Biochemist: The target is the 10 kDa chaperonin from Thermomonosporaceae.

Its sequence: MAIEEIGLKQGTQTYIDKEMKIGLVGARKGNNDRPPEVALYVKDDRERDLILRPGDTFLVGNQTWRLERVDEAGVDKLGAVFARIE

The starting minibinder: MSEELRRALERLLEEFVRSAREEFPENADEIAARLKEILNRYLKGEISKEEVMSSVRKLFAAIGVNKTEAYYEFMFELLIIFRDAQ

Folding the sequences together gives this model.
Amino acid sequence: MAIEEIGLKQGTQTYIDKEMKIGLVGARKGNNDRPPEVALYVKDDRERDLILRPGDTFLVGNQTWRLERVDEAGVDKLGAVFARIE
Amino acid sequence: MSEELRRALERLLEEFVRSAREEFPENADEIAARLKEILNRYLKGEISKEEVMSSVRKLFAAIGVNKTEAYYEFMFELLIIFRDAQ
């Protein structure tokens, strides 16, 4: 229905549902030779860690989410923005 | 068995120790020793990389330093190393 976006700062987590959550383990802006990357913790029925680049999709339960971008979230901190696409 | 993989993990552990001694000096050496044991079991083929990730998460949470820069960097780099090793 509505497009959902979630922003997370490095070292924080949030619930997608009462029983499902994601946590931003780390993020990197990249450099001249490497794209931005995110390490994401995902807990639904299982726990796992993912390495994502902008445009990559992942599942949380039966929902499909995508890493949209890596942003600056303050001094010396990075954040990441995720959008639900299914 | 890869010598590249062993060296990457050893370098990662050395970098962790430096950061951990700055952030949580009281626990740094104990955690480093337990991380070394976990990684050695992986290198011996006794546990999978998924079991490594689970054991590391539990270790840091049990000691209460799972919201530190040293932890996040260690987890992020470890995931990269495992991705590159297939």

Structural biologist: Every structure and binding outcome here comes from computed predictions, not measurements.

Biochemist: With the starting design as the reference, does the M75K mutant gain or lose affinity?

Structural biologist: It gains predicted affinity and becomes the reference. On binder helix 4, Met75 rests against the target's Val25. Lysine keeps that contact and adds a salt bridge to target Asp49, while binder Tyr72 also reaches Val25. A hydrocarbon stem with a positive tip seems to suit these neighbouring nonpolar and acidic residues.

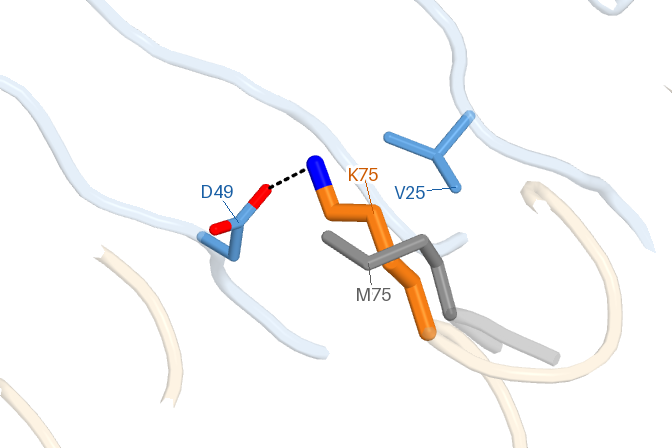
M75K beside target Val25 and Asp49, with the old side chain gray, the new one orange and target residues blue. Only one of the repeated predictions is pictured each time, with dashes for its possible hydrogen bonds; the text counts only contacts that most of the models share.

Biochemist: Is the R57F mutant going to bind worse?

Structural biologist: Yes, it is predicted to, so Arg57 stays. From helix 3, that arginine lies against target Tyr41 and pairs with Asp49. Phenylalanine cannot supply the charge and finds no lasting contact, and binder Met53 loses touch with Asp49 too.

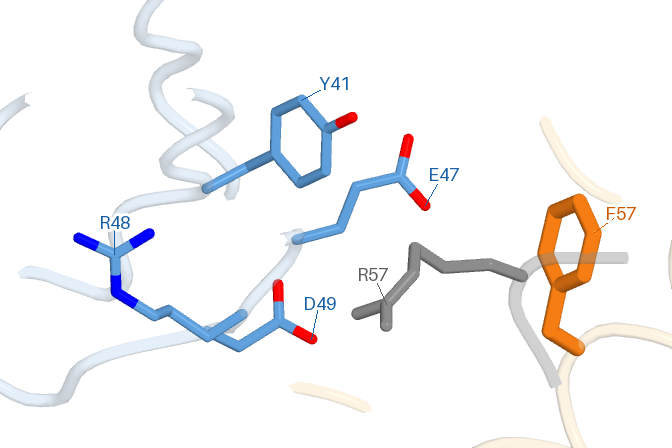
R57F with target Tyr41, Glu47, Arg48 and Asp49.

Biochemist: True or false: relative to the reference, K75F would favour binding.

Structural biologist: False; it is expected to disfavour binding, and Lys75 remains. Phenylalanine touches target Val25 and Asp49 but forms no salt bridge, which suggests that the charge matters here. Binder Met53 and Ile80 also lose their respective contacts with target Asp49 and Ile51.

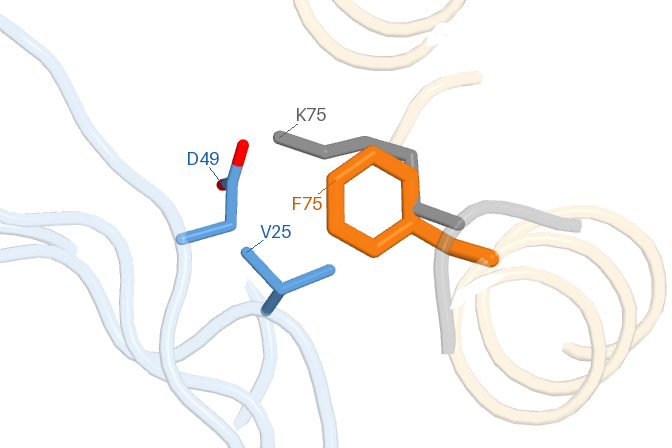
K75F with target Val25 and Asp49.

Biochemist: Do M53Q, R57P and R83K together favour binding or disfavour it?

Structural biologist: They strongly disfavour it in the prediction, so the reference stands. There, binder Met53 and Arg57 meet target Asp49, and Arg83 on helix 4 pairs with target Glu37. The mutant cannot be placed reliably, leaving its contacts unknown. Proline may disrupt helix 3, but no single change can be blamed.

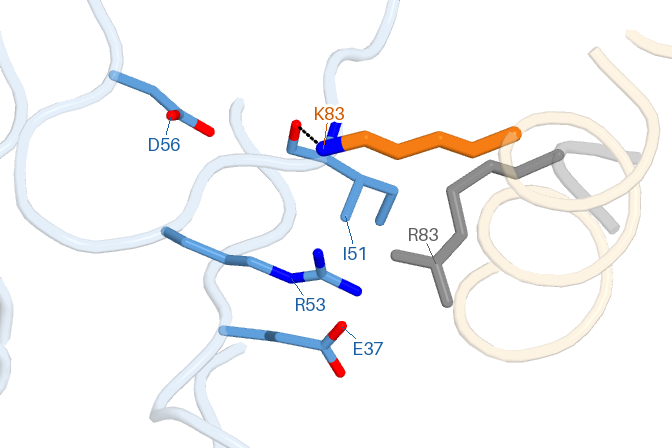
R83K with target Glu37, Ile51, Arg53 and Asp56.

Biochemist: True or false: I80V would boost affinity.

Structural biologist: True, computed affinity goes up, and this becomes the reference. Ile80 on helix 4 leans on target Ile51, whereas the shorter valine only grazes Ile51, Arg28 and Glu37. Binder Arg83 now settles against Ile51, perhaps because the trimmed side chain leaves it room.

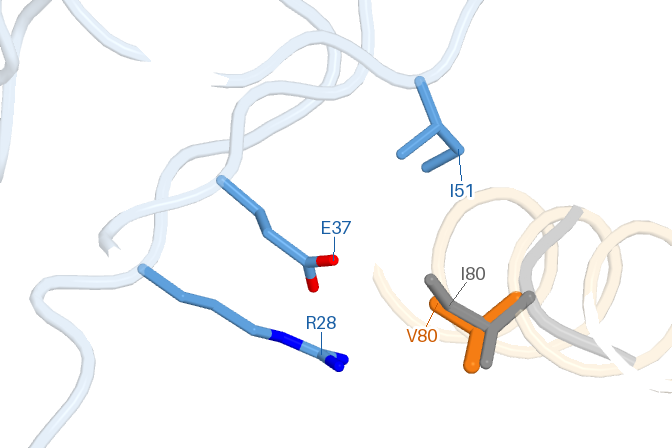
I80V with target Arg28, Glu37 and Ile51.

Biochemist: Does a mutant with E22R and F76L gain or lose affinity?

Structural biologist: It loses a great deal of predicted affinity and is dropped. Glu22 on helix 1 has no stable target contact, but Phe76 on helix 4 covers the target strands at Gly26 to Arg28, Glu37 to Ala39, and Ile51. Losing that ring is the likelier cause, though the changes come together and give no trustworthy bound structure.

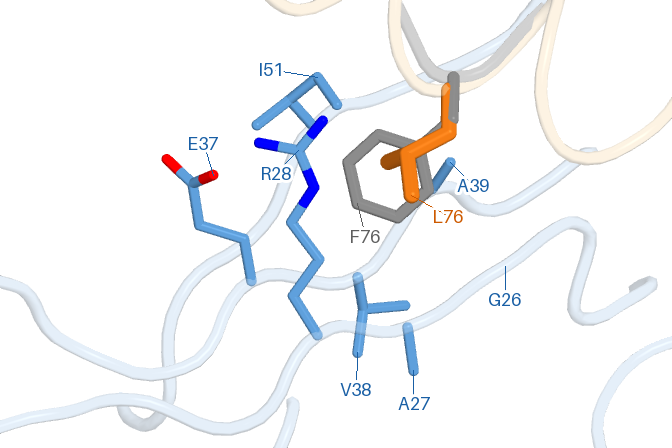
F76L with target Gly26 to Arg28, Glu37 to Ala39, and Ile51.

Biochemist: Will the E69D mutant bind worse?

Structural biologist: No, about equally, by prediction, and the reference is unchanged. Glu69 on helix 4 only brushes target Gln10, so the shorter aspartate probably gives up little by losing it. Binder Tyr72 gains a hydrogen bond to the backbone of target Gly11, without evident benefit.

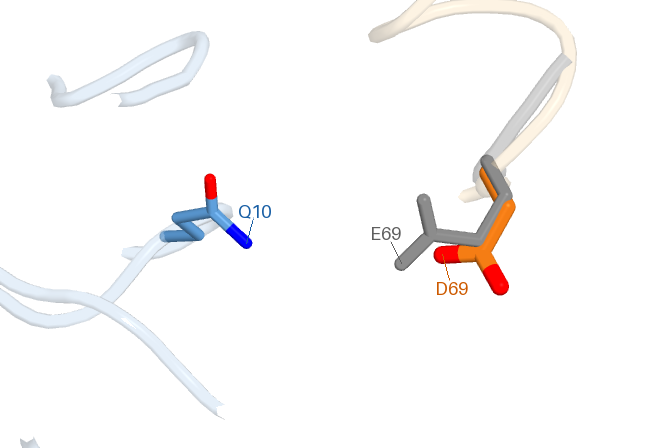
E69D with target Gln10.

Biochemist: True or false: combining N40D, Y72L and K75M would favour binding.

Structural biologist: False; modelled binding is far worse, and none is kept. Asn40 on helix 2 makes no regular target contact, Tyr72 lies against target Gly11 and Val25, and Lys75 bridges to target Asp49. Giving up that charge plausibly contributes, but the mutant's placement is too uncertain to show new contacts.

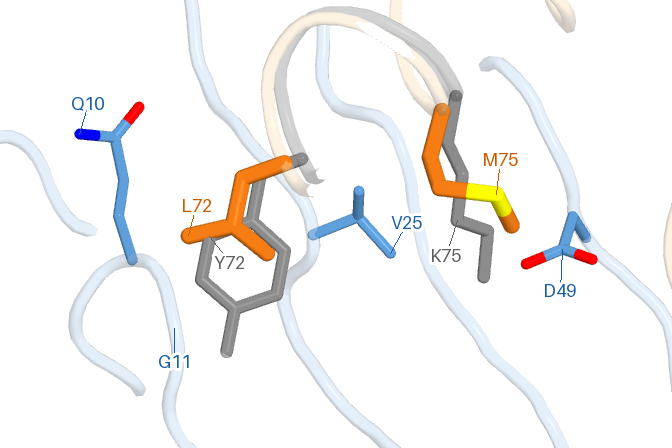
Y72L and K75M with target Gln10, Gly11, Val25 and Asp49.

Biochemist: Do A61R, K67S and E69D favour binding or disfavour it?

Structural biologist: They are predicted to favour it, and all three enter the reference. Unlike alanine, Arg61 reaches the target from helix 3, hydrogen bonding to Tyr41 and forming a salt bridge with Glu47. Binder loop position 67 has no firm contact before or after, and Asp69 again lets go of target Gln10. Arginine looks the likeliest contributor, although no mutant isolates it.

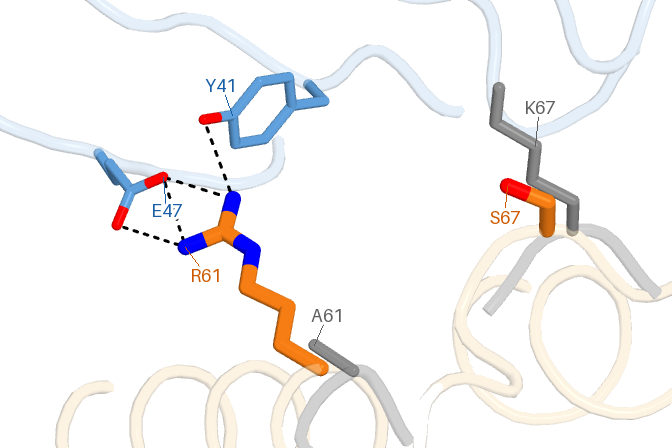
A61R and K67S with target Tyr41 and Glu47.

Biochemist: True or false: F76Y with L79P would boost affinity.

Structural biologist: False; predicted affinity falls sharply, and the reference holds. Phe76 sits on the target strands and Leu79 against target Asp49, while the mutant has no dependable bound arrangement. Proline could distort helix 4, or tyrosine's hydroxyl could fit poorly; their effects cannot be separated.

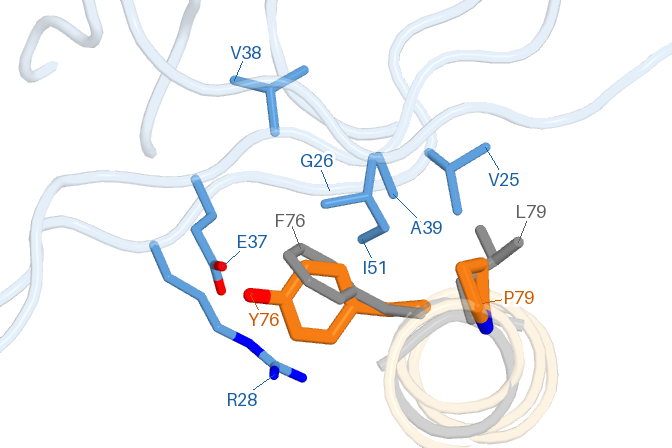
F76Y and L79P laid onto the earlier design's pose, with target Val25, Gly26, Arg28, Glu37 to Ala39, and Ile51.

Biochemist: Does F76L alone gain or lose affinity?

Structural biologist: It loses heavily in the prediction, so the change is not kept. Of the broad target patch under the ring, leucine retains only Gly26, apparently reaching too little of it in this setting. Binder Glu73 loses its salt bridge to target Arg28, and a new one between binder Asp84 and target Arg34 does not compensate.

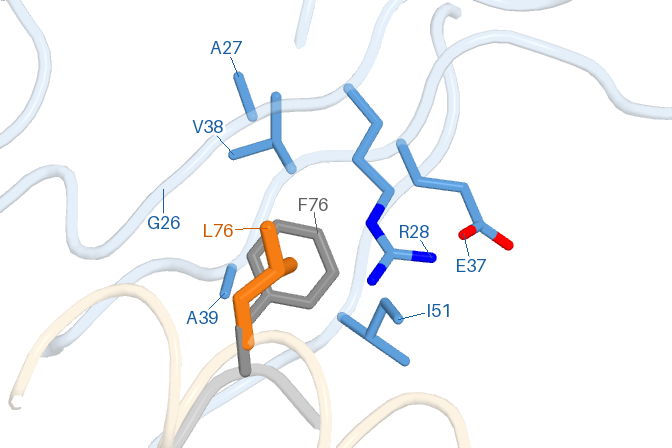
F76L with target Gly26 to Arg28, Glu37 to Ala39, and Ile51.

Biochemist: Is the L5A mutant going to bind worse?

Structural biologist: No, it is expected to bind about equally, and Leu5 stays. Neither side chain at this helix 1 position engages the target, which probably explains it.

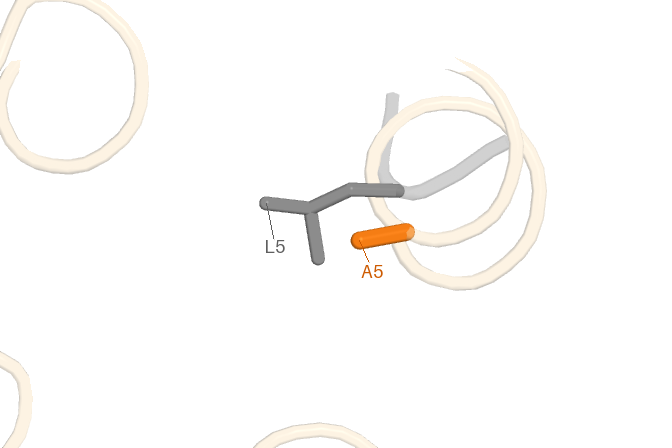
L5A, with no target residue close enough to draw.

Biochemist: True or false: Y72G with F76L would favour binding.

Structural biologist: True, as modelled, and this is the new reference. Tyr72 rests on target Gly11 and Val25, whereas glycine merely skims Gln10, Val25 and Gly26. Yet Leu76 now covers phenylalanine's whole patch plus target Ile51. Binder Arg57 and Asp69 gain salt bridges to target Glu47 and Lys77 respectively, and binder Ser67 meets target Gly11, though binder Glu73 loses its bridge to Arg28. Since F76L alone fares so badly, I infer that removing the bulky tyrosine lets helix 4 settle where leucine can reach.

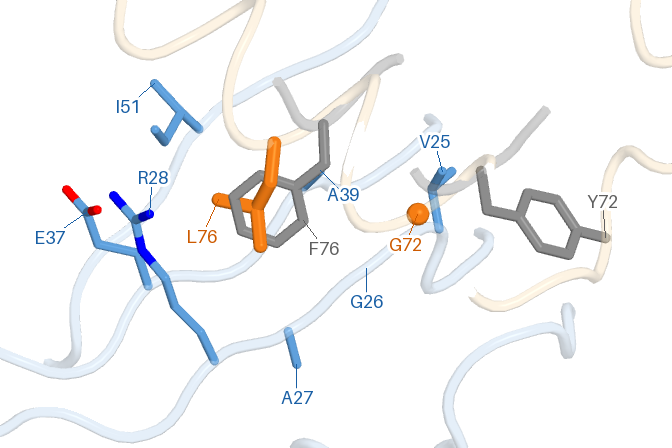
F76L and Y72G with target Val25 to Arg28, Glu37, Ala39 and Ile51.

Biochemist: Does S54A favour binding or disfavour it?

Structural biologist: Neither, it seems from the prediction, so Ser54 remains. This helix 3 position makes no sustained target contact with or without its hydroxyl.

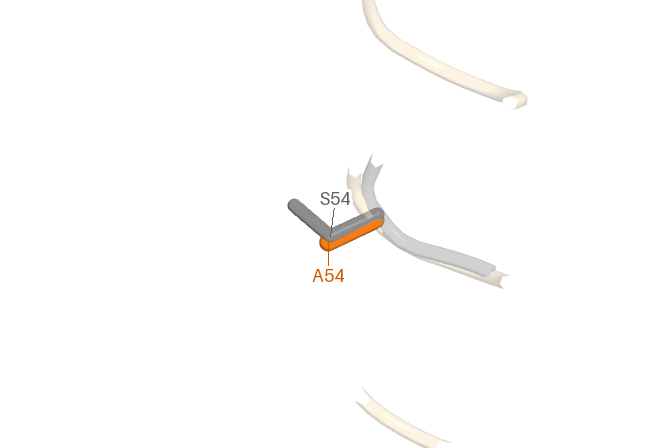
S54A, with no target residue near enough to show.

Biochemist: True or false: R57S, G72Y and L76R would boost affinity.

Structural biologist: False; computed affinity drops steeply, and the reference is retained. No credible complex emerges, so I can only suggest causes. Serine cannot replace Arg57's bridges to target Glu47 and Asp49, tyrosine restores bulk at binder position 72, and Arg76 brings a positive charge to where leucine lies against target Arg28.

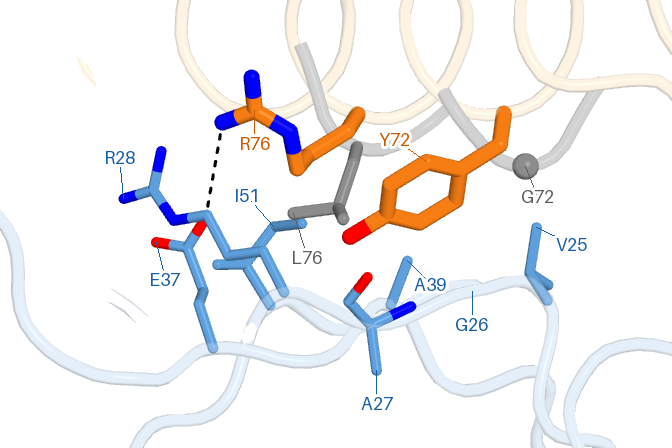
L76R and G72Y with target Val25 to Arg28, Glu37, Ala39 and Ile51.

Biochemist: Does the E73D mutant gain or lose affinity?

Structural biologist: Neither; predicted affinity is roughly conserved, and Glu73 stays. In this reference the helix 4 glutamate hardly reaches target Ala27, so aspartate's lack of contact seems to cost little.

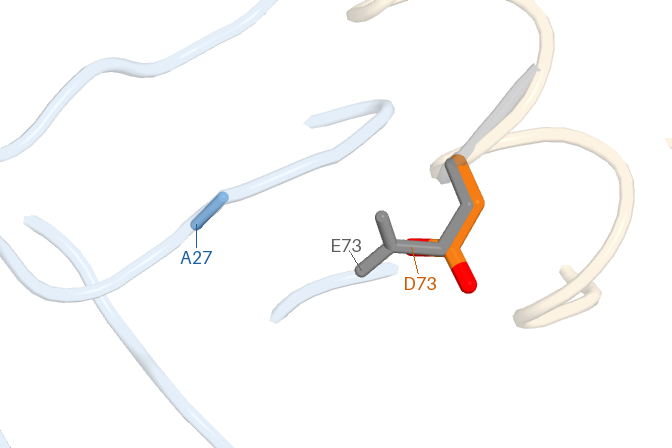
E73D with target Ala27.

Biochemist: Will the M53S mutant bind worse?

Structural biologist: No, it is predicted to bind better and becomes the reference. Met53 on helix 3 simply lies against target Asp49, while serine hydrogen bonds to it. A small hydroxyl plausibly suits a carboxylate better than a greasy chain does. The gain comes despite binder Arg57 losing its bridge to target Glu47, and binder Leu79 its contact with target Ala39.

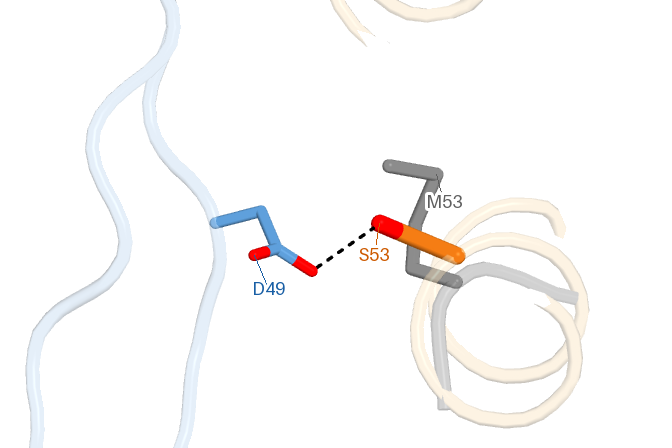
M53S with target Asp49.

Biochemist: True or false: L76F with V80L would favour binding.

Structural biologist: False; the pair strongly disfavours predicted binding and is discarded. Phe76 keeps leucine's contacts and adds target Val38, and Leu80 touches target Ile51 as valine does. Binder Glu73 regains its bridge to target Arg28, while binder Thr68 loses a backbone hydrogen bond to target Gln10. These contacts do not readily explain so large a loss.

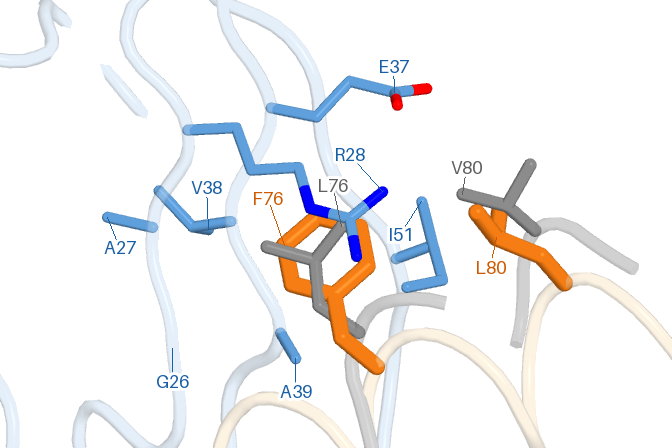
L76F and V80L with target Gly26 to Arg28, Glu37 to Ala39, and Ile51.

Biochemist: Which design is best overall?

Structural biologist: The one carrying M53S, A61R, K67S, E69D, Y72G, M75K, F76L and I80V. It is predicted to bind far better than the start, with a confidently modelled interface.

Its sequence: MSEELRRALERLLEEFVRSAREEFPENADEIAARLKEILNRYLKGEISKEEVSSSVRKLFRAIGVNSTDAYGEFKLELLVIFRDAQ

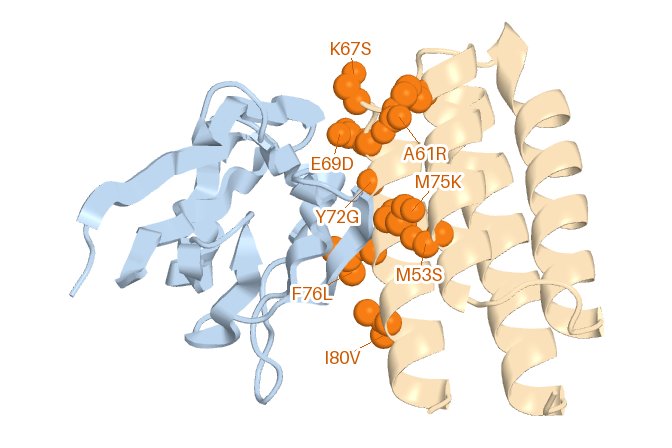
The whole final complex, with the target pale blue, the binder pale orange and side chains that differ from the start as orange spheres.

Biochemist: What does this target want from a binder?

Structural biologist: The predictions favour a nonpolar face on helix 4, with Leu76 spanning the target strands and Leu79 and a compact Val80 against target Ile51. Size depends on the neighbours: leucine at 76 is favoured with glycine at 72, but phenylalanine does far better when tyrosine is there.

They also favour polar partners for the target's acidic residues: binder Lys75, Arg57 and Ser53 around Asp49, Arg61 at Glu47, and Arg83 at Glu37. Binder Asp69 and Glu77 complement target Lys77 and Arg28, while the binder loop at 67 and 68 meets target Gly11 and Gln10.

They disfavour replacing the positive charge at 57 or 75 with phenylalanine, and enlarging 76 and 80 together. Prolines in the contacting helices and arginine at 76 also look best avoided, though that evidence comes only from combined changes.